User: A tyrosine on a strand of BUD32, an EKC/KEOPS complex subunit from Hypocreales, lies against two loops of a nanobody. What else makes up the site?

Target: MADNSVEYPNVEYPGGFGIHDVIGYGNSSLLVLDSRTLETVTAIKKPLDANGALHVDRERQIYERFARQGGHGGLLKYYGTVENGIRLEYAARHDLDTPDVIEQPLHVRRRWIMQIAVALCFIHGAGVIHGDLRRANILVDDKLHAKVADFAGSSLDLSPLLIESPAFNPYYTPLSTKGDIYAFDQI

Starting nanobody: QVQLVESGGGLVQPGGSLRLSCVDSRSISNDFVHNWYRQAPGKERELVAALLRGGYALYADSVKGRFTISRDNAKNTVYLQMRDLKPEDTAVYYCNLPREPGSRDGPWGQGTQVTVSS

This is the structural model for those sequences.
Amino acid sequence: MADNSVEYPNVEYPGGFGIHDVIGYGNSSLLVLDSRTLETVTAIKKPLDANGALHVDRERQIYERFARQGGHGGLLKYYGTVENGIRLEYAARHDLDTPDVIEQPLHVRRRWIMQIAVALCFIHGAGVIHGDLRRANILVDDKLHAKVADFAGSSLDLSPLLIESPAFNPYYTPLSTKGDIYAFDQI
Amino acid sequence: QVQLVESGGGLVQPGGSLRLSCVDSRSISNDFVHNWYRQAPGKERELVAALLRGGYALYADSVKGRFTISRDNAKNTVYLQMRDLKPEDTAVYYCNLPREPGSRDGPWGQGTQVTVSS
């Protein structure tokens, strides 16, 4: 009797990597850990399809804009393009929804709020609107510093967002930095 | 509580085939990552295949080309088709359906034994 199951296309890893290097999956992108080619551990964000390529390219343009604006400690370091994507700093403690991170003392969590606010000022000053600012997109490094991440859906110079987020604009107002400020208040 | 039930394991000779099933007590959709892990005696659980939320499959190098993950939403079932089985594939196989990509959280099944022996 015929089988109604659906098979799916395979993903090819960046050269020299395998399934055990995968540290994240998005809807259109793959995140792999690289401890081999640089002095420090980094992450490679690789597109999975044409839509992912659009998102990774948007994120690349944004990180290049940040670099031209002098960079900021509240953002992941950007190490440039690689054959299969972009290379970013690896935040060892993951995101603000991670249990280890949630349990940190109040004074640490208050510092994170200030770090996020300062980073957001830099982001907006660089002509970027995040568009999906939420706890899952705030990463924490091994020194317990907060970093705003995931610009794949973001606006650069008021271009349309590539993502819909209820946290950003629940009232469907025109695109502006106010949506990020509303989302920040919910964190 | 959500229950996952693996089945389809058994004893098979090298070069043989088995099809594992993972049945979910709730509706399965493309909103979940579907992982297959295996655990050989005395070893840690290792990820062998995953179905990503966007409709892409990942495979460990050791099983790539031999194992195929698939899904039948009408039956709430994810399959692992295993071909050209080798003694090193002997393990308890588990399915895992986390909501978040890359997560080991979420419901786990009880496992199904696959034994490849001549």
């Amino acid at each position: 009797m015929a089988d109604n199951s659906v098979e799916y296309p395979n993903v090819e890893y960046p050269g020299g990597f395998g399934i055990h290097d995968v540290i994240g999956y998005g809807n259109s992108s793959l995140l792999v850990l690289d401890s081999r080619t640089l002095e420090t551990v980094t992450a490679i964000k690789k597109p999975l399809d044409a839509n992912g390529a659009l998102h990774v390219d948007r994120e690349r343009q944004i990180y290049e804009r940040f670099a031209r604006q002098g960079g900021h400690g509240g953002l992941l370091k950007y190490y440039g393009t690689v054959e299969n994507g972009i290379r970013l700093e690896y935040a060892a403690r993951h995101d603000l929804d991670t249990p280890d991170v949630i349990e940190q003392p109040l004074h640490v969590r208050r510092r994170w709020i200030m770090q996020i606010a300062v980073a957001l000022c830099f982001i907006h000053g660089a002509g970027v609107i995040h568009g999906d600012l939420r706890r899952a997109n705030i990463l924490v490094d091994d020194k317990l510093h907060a970093k705003v991440a995931d610009f794949a859906g973001s606006s650069l110079d008021l271009s349309p967002l590539l993502i819909e987020s209820p946290a950003f604009n629940p009232y469907y107002t025109p695109l502006s930095t106010k949506g990020d400020i509303y989302a920040f208040d919910q964190i | 509580q959500v229950q996952l039930v693996e089945s389809g394991g058994g004893l098979v000779q090298p070069g043989g085939s088995l099809r594992l099933s993972c049945v979910d007590s709730r509706s399965i959709s493309n909103d979940f990552v579907h992982n297959w892990y295996r655990q050989a005696p005395g070893k840690e659980r290792e990820l062998v295949a995953a179905l990503l939320r966007g409709g892409y499959a990942l495979y460990a190098d050791s099983v790539k080309g031999r194992f195929t993950i698939s899904r039948d939403n009408a039956k709430n079932t994810v399959y692992l088709q295993m071909r050209d089985l080798k003694p090193e594939d002997t393990a308890v196989y588990y399915c895992n359906l986390p909501r978040e990509p890359g997560s080991r959280d979420g419901p786990w099944g009880q496992g199904t034994q696959v034994t490849v022996s001549s």

Advisor: Besides that tyrosine, Tyr25, the target offers an N-terminal loop from Asp3 to Tyr13, hydrophobic Ile19 and Val22, and a loop bearing Leu48 and Asp49. The binder meets them with CDR2, its framework and a little of CDR3. All structures and binding effects here are computed, not measured. Numbering is sequential along each chain, with no antibody scheme, and every swap is in the binder.

User: Would a design with lysine in place of Tyr56 and phenylalanine in place of Gly102 outcompete the starting nanobody?

Advisor: Plausibly not; they look evenly matched, so the start remains the running best. Lys56 trades a hydrogen bond to target Asp49 for a salt bridge but loses target Pro9 and Leu48. Phe102 newly reaches target Val22 and Tyr25, so gains and losses may cancel.

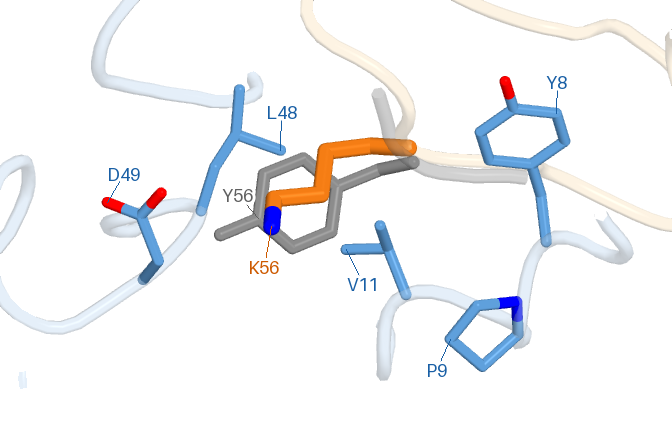
Lysine in place of Tyr56 near target Val11 and Asp49, with the old side chain gray, the new one orange and target residues blue. Each close-up shows one of several predicted models, with close polar atoms joined by dashes; the text follows the consensus of the predictions, so the two can differ.

User: Assess whether lysine in place of Asn30, arginine in place of Leu52 and glutamate in place of Tyr56 damage binding.

Advisor: They do; predicted binding suffers badly, and no reliable complex emerges. Leu52 normally rests against target Tyr25, and Tyr56 hydrogen-bonds to target Asp49. Glutamate might repel that aspartate, though any of the new charges could be responsible.

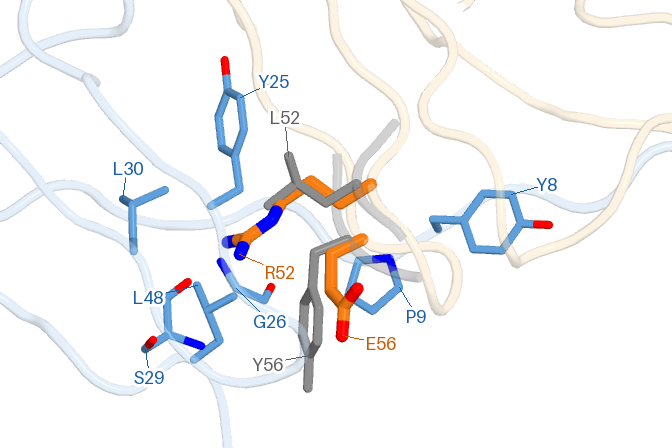
Glutamate in place of Tyr56 and arginine in place of Leu52, overlaid on the earlier pose near target Pro9, Tyr25 and Leu48.

User: Quick question: do isoleucine in place of Leu51, serine in place of Gly55 and tryptophan in place of Tyr59 improve binding?

Advisor: No, the design is predicted to bind far worse, with its placement uncertain. The original residues line the target's loop at Tyr8, Pro9 and Asn10, where extra bulk or branching may not fit.

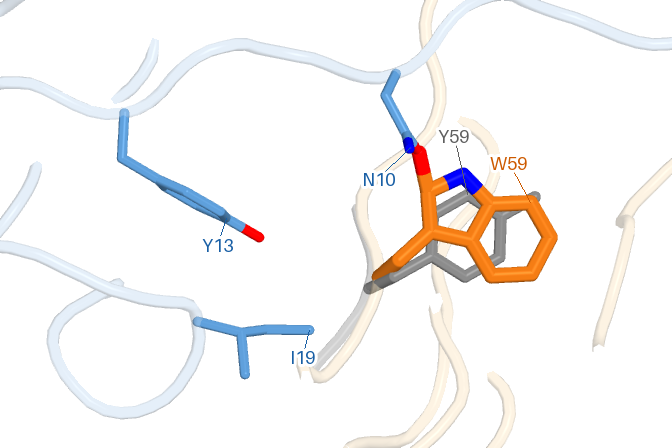
Tryptophan in place of Tyr59, with target Asn10, Tyr13 and Ile19.

User: Would methionine in place of Leu51, tyrosine in place of Ala57 and asparagine in place of Leu58 beat the running best?

Advisor: No, plausibly this design would lose heavily, and it finds no dependable fit. Ala57 pairs backbone to backbone with target Pro9 and Val11, which a large ring might disturb. Asparagine also puts a polar group where Leu58 meets target Val11, Ile19 and Val22.

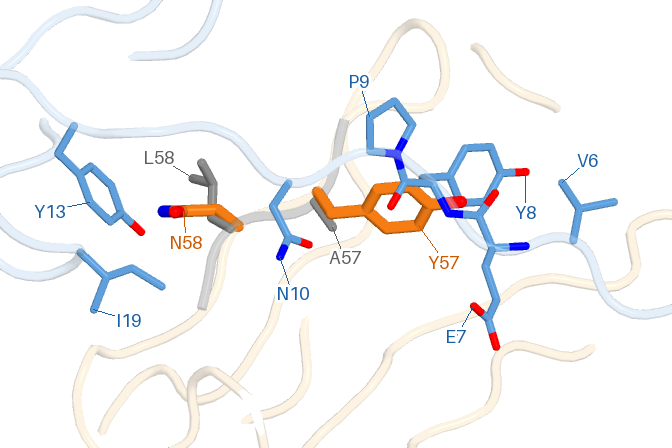
Asparagine in place of Leu58 and tyrosine in place of Ala57, overlaid on the earlier pose near target Pro9, Asn10 and Ile19.

User: Assess whether asparagine in place of Gly54, alanine in place of Leu58 and asparagine in place of Tyr59 damage binding.

Advisor: They don't; predicted binding improves, and this becomes the running best. Where glycine only grazes target Asn27, Asn54 lies against target Tyr25 and Asn27 and hydrogen-bonds to the Gly26 backbone. Asn59 adds a hydrogen bond to target Asn10, while Ala58 keeps only target Ile19. Framework Thr68 and Ile69 gain hydrogen bonds to target Glu7 and Tyr8, suggesting a better-seated loop.

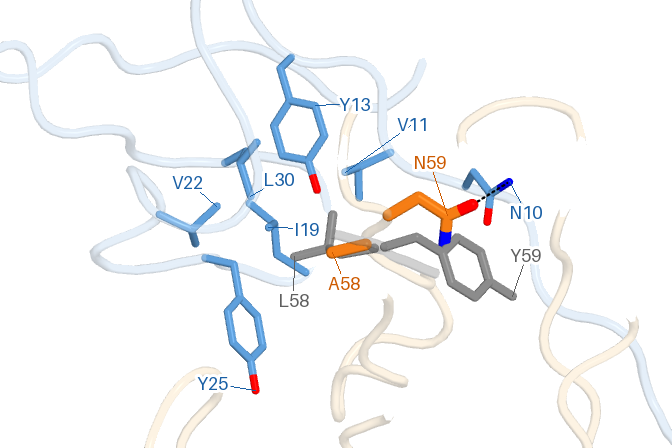
Alanine in place of Leu58 and asparagine in place of Tyr59, with target Asn10, Tyr13 and Ile19.

User: Do proline in place of Ala50, arginine in place of Tyr56 and histidine in place of Asn59 strengthen binding?

Advisor: No, modelled binding falls sharply, leaving no trustworthy arrangement. Proline may distort the strand entering CDR2, and the other swaps replace the hydrogen-bond partners of target Asp49 and Asn10.

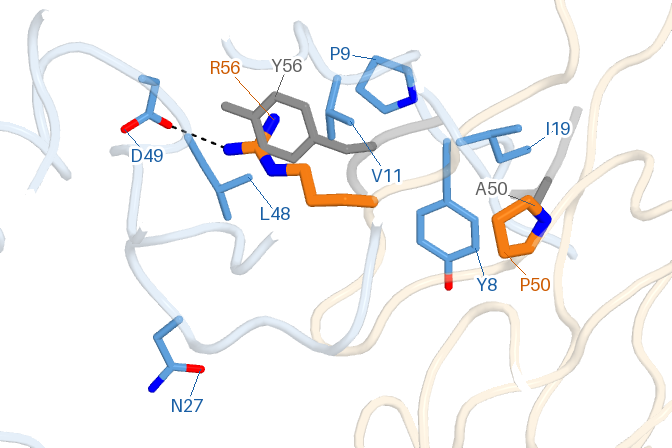
Arginine in place of Tyr56 and proline in place of Ala50, with target Ile19, Leu48 and Asp49.

User: Would glutamine in place of both Arg53 and Asn54, with threonine in place of Pro101, outcompete the running best?

Advisor: No, it would plausibly lose by a wide margin. Gln53 preserves the contacts with target Tyr25, but Gln54 only brushes that ring and loses target Gly26 and Asn27. One extra methylene may misplace the amide. Thr101 also shifts from target Tyr25 to Val22.

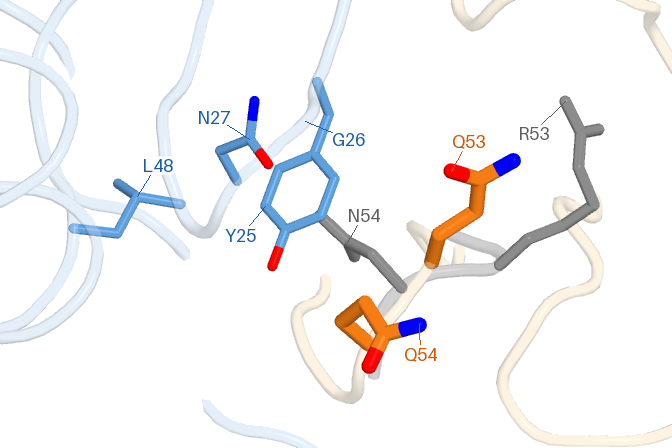
Glutamine in place of Asn54 and Arg53, with target Tyr25, Gly26 and Asn27.

User: Assess whether isoleucine in place of both Leu51 and Leu52 harms binding.

Advisor: It does; predicted binding suffers severely, and the docking becomes uncertain. The leucines touch target Tyr8 and Tyr25, respectively. Isoleucine is just as hydrophobic, so shape is the likely problem at one or both positions.

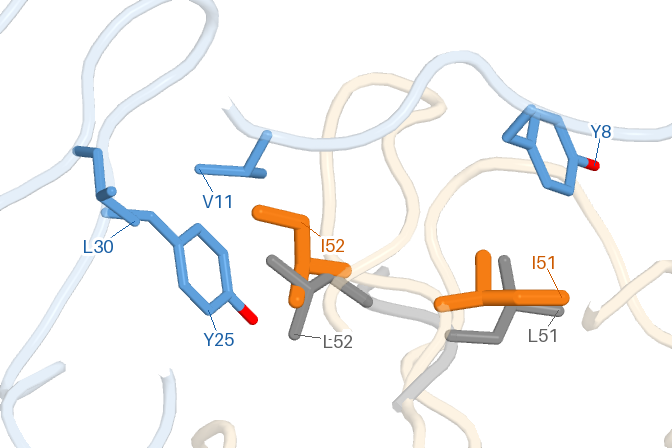
Isoleucine in place of Leu52 and Leu51, with target Tyr8 and Tyr25.

User: Do glycine in place of Arg53 and glycine in place of Pro98 make it bind better?

Advisor: Yes, predicted binding goes up, and both swaps carry forward. Gly53 keeps the backbone hydrogen bond to target Tyr25, binder Val33 now touches that ring, and Pro101 meets target Val22. Removing arginine may let the surfaces settle together. Position 98 has no steady contact before or after, so any effect there is probably indirect.

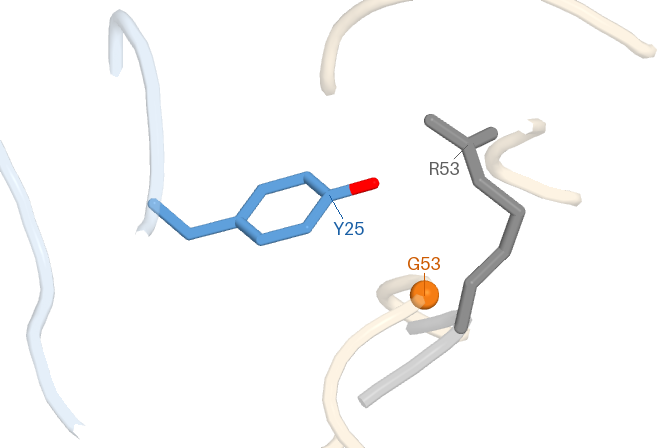
Glycine in place of Arg53, with target Tyr25.

User: Would valine in place of Leu51, methionine in place of Arg99 and valine in place of Pro101 beat the running best?

Advisor: Yes, plausibly, and this design takes over. Val51 still meets target Tyr8, Val101 still meets target Val22, and position 99 still lacks a steady partner. In the framework, Ile69 gains contact with target Tyr8 and Arg19 hydrogen-bonds to target Ser5, while Thr68 loses some contact with target Glu7. These small shifts don't clearly explain the gain.

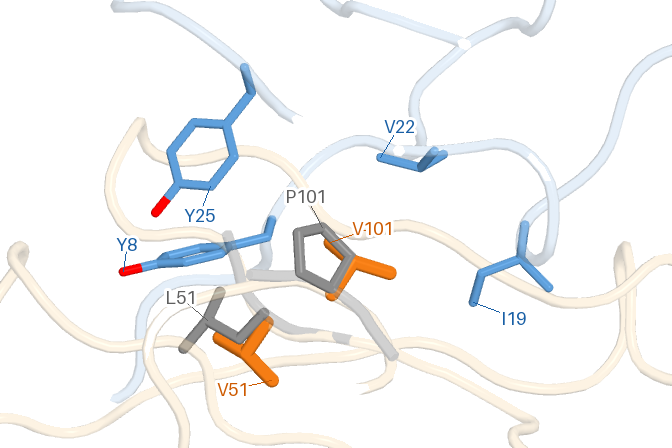
Valine in place of Pro101 and Leu51, with target Tyr8 and Val22.

User: Assess whether methionine in place of Gly53, tryptophan in place of Tyr56 and proline in place of Ala57 damage binding.

Advisor: They do; computed binding drops steeply, without a credible complex. Proline lacks the amide hydrogen that Ala57 can offer in pairing with target Pro9 and Val11. The two larger side chains may also crowd the interface.

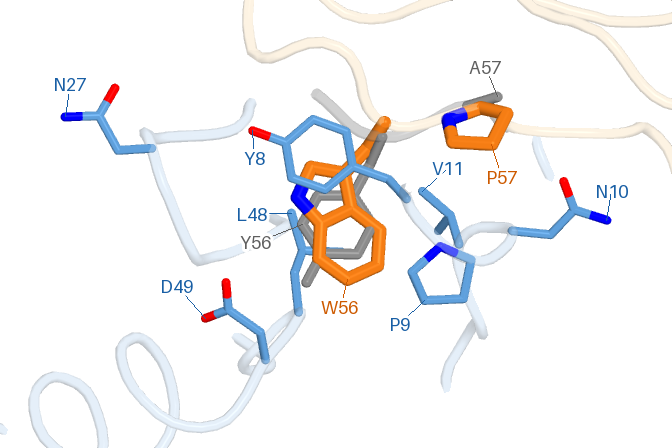
Tryptophan in place of Tyr56 and proline in place of Ala57, with target Pro9, Val11 and Asp49.

User: Do aspartate in place of Asn30, valine in place of Gly53 and arginine in place of Asn54 improve binding?

Advisor: No, the design is predicted to bind worse. Val53 touches target Tyr25 but loses the backbone hydrogen bond. Arg54 bonds to target Asn27 while giving up Tyr25 and Gly26, and Asp30 loses a faint touch on target Tyr25. A looser hold around that tyrosine is the likely cost.

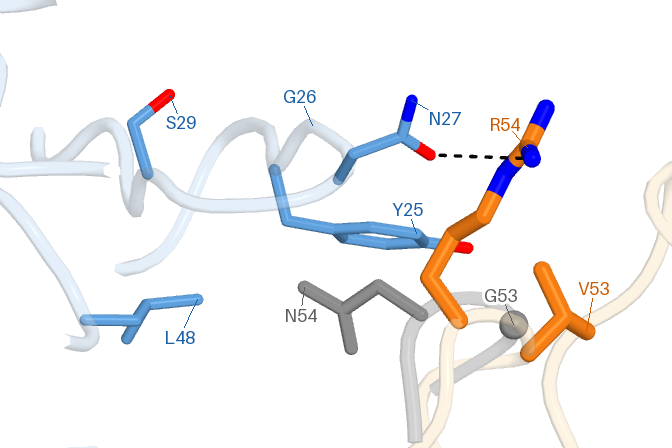
Arginine in place of Asn54 and valine in place of Gly53, with target Tyr25, Gly26 and Asn27.

User: Would proline in place of Val51 and isoleucine in place of Tyr56 outcompete the running best?

Advisor: No, plausibly it would fall far behind. Pro51 still touches target Tyr8, and Ile56 keeps target Val11 and Leu48 but loses Pro9 and, lacking a hydroxyl, the bond to Asp49. Binder Val33, Gly53 and Asn54 all let go of target Tyr25, suggesting that CDR2 shifts.

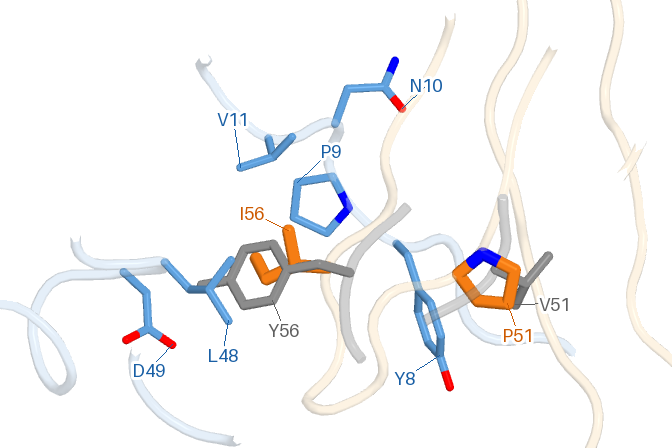
Isoleucine in place of Tyr56 and proline in place of Val51, with target Tyr8, Val11 and Asp49.

User: Assess whether valine in place of Gly53, lysine in place of Tyr56 and isoleucine in place of Val101 hurt binding.

Advisor: They do; predicted binding suffers despite added contacts. Val53 lies against target Tyr25 and here keeps its backbone bond, Ile101 adds target Ile19 and Tyr25, and Lys56 forms a salt bridge with target Asp49. However, position 56 loses target Pro9 and Asn54 loses target Asn27. Lysine at 56 also appears in the evenly matched design, so it may not be the cause.

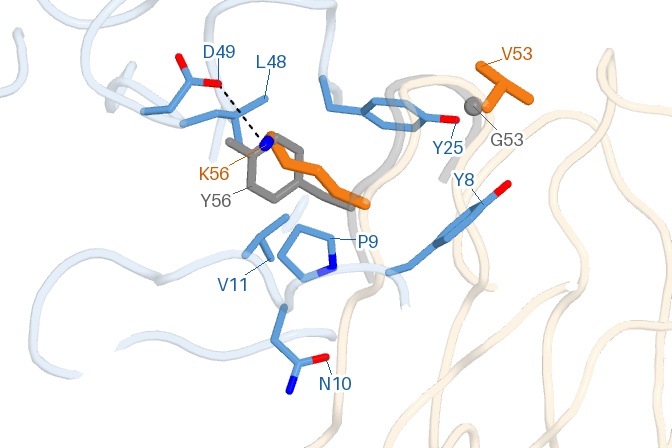
Lysine in place of Tyr56 and valine in place of Gly53, with target Pro9, Tyr25 and Asp49.

User: Do glycine in place of Asn54 and tyrosine in place of Asn59 make it bind better?

Advisor: No, it is expected to bind far worse. Restoring these starting residues removes hydrogen bonds to target Gly26, Asn10 and Tyr13, and others to target Ser5, Glu7 and Tyr25 vanish too. The asparagines appear important as a pair, though their shares can't be separated.

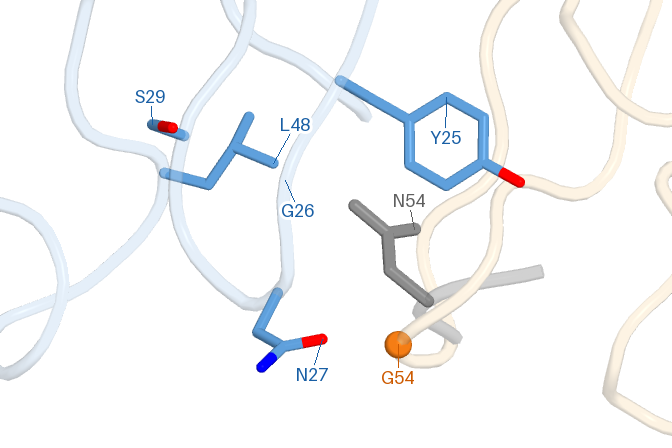
Glycine in place of Asn54, with target Tyr25, Gly26 and Asn27.

User: Would lysine in place of Leu52 and asparagine in place of Ala57 beat the running best?

Advisor: No, it would plausibly lose badly, with no convincing way to dock. Lysine brings a charge to leucine's hydrophobic contact with target Tyr25, and asparagine may disturb the backbone pairing with target Pro9 and Val11.

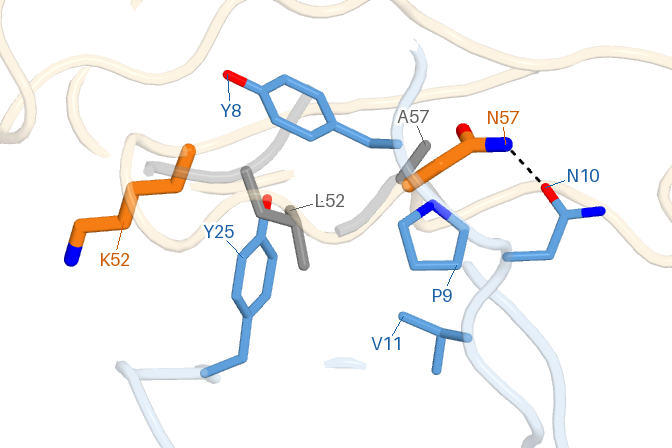
Asparagine in place of Ala57 and lysine in place of Leu52, with target Pro9, Val11 and Tyr25.

User: Assess whether valine in place of Asn54 and leucine in place of Ala57 damage binding.

Advisor: They do; predicted binding declines. Leu57 keeps the backbone pairing and adds contact with target Asn10, so some bulk fits there. Val54 retains target Tyr25 but loses Asn27 and has no side-chain amide to bond with Gly26, making it the likelier cause.

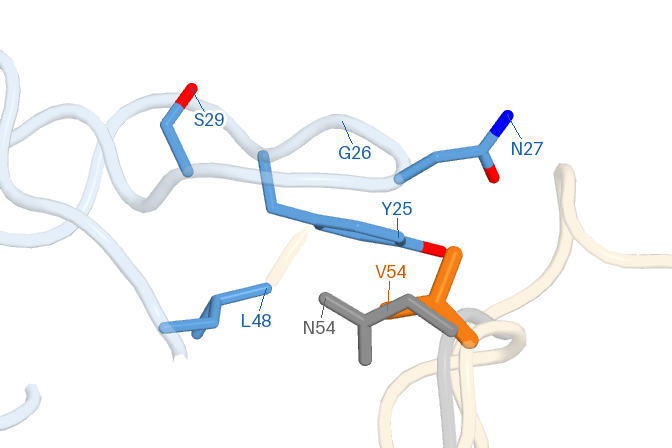
Valine in place of Asn54, with target Tyr25, Gly26 and Asn27.

User: Do alanine in place of Tyr56 and threonine in place of Asn59 improve binding?

Advisor: No, modelled binding is much worse. Ala56 only skims target Pro9 and Val11 and no longer reaches Leu48 or Asp49. Thr59 keeps the backbone bond to target Tyr13 but loses Asn10. Both side chains are probably too short.

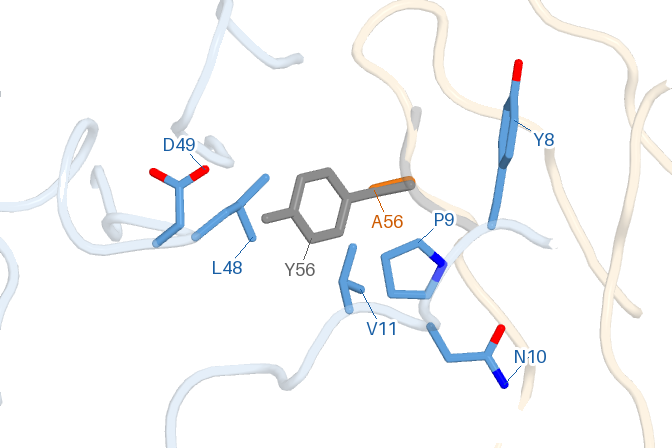
Alanine in place of Tyr56, with target Pro9, Val11, Leu48 and Asp49.

User: Which design comes out best, and what does this target want?

Advisor: The design carrying Val51, Gly53, Asn54, Ala58, Asn59, Gly98, Met99 and Val101 is predicted to bind far better than the start, with a confidently modelled interface.

Its sequence: QVQLVESGGGLVQPGGSLRLSCVDSRSISNDFVHNWYRQAPGKERELVAAVLGNGYAANADSVKGRFTISRDNAKNTVYLQMRDLKPEDTAVYYCNLGMEVGSRDGPWGQGTQVTVSS

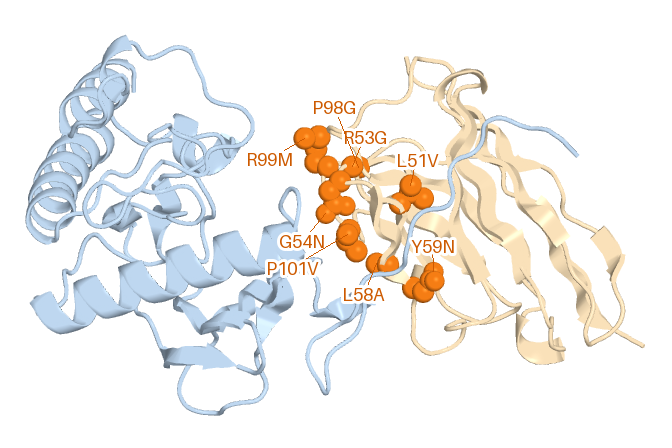
The final complex, with the target pale blue, the binder pale orange and side chains differing from the start as orange spheres.

The predictions favor a binder that holds both the target's N-terminal loop and its Tyr25. Binder Ala57, Ile69 and Arg71 pair with the loop's backbone, Arg19 forms a salt bridge with target Asp3, and Val51 meets target Tyr8. Around target Tyr25, the preference is for hydrophobic Val33 and Leu52 beside a glycine at 53. Small hydrophobic residues at 58 and 101 suit target Ile19 and Val22.

The favored polar contacts come from asparagines at 54 and 59, bonding to target Gly26 and Asn10. Tyrosine at 56 combines a ring against target Pro9, Val11 and Leu48 with a hydroxyl for Asp49.

The predictions disfavor designs with proline at 50, 51 or 57, charge at 52, a small or purely aliphatic residue at 56, or replacements for either asparagine. Because the swaps come in groups, these preferences for individual positions remain inferences.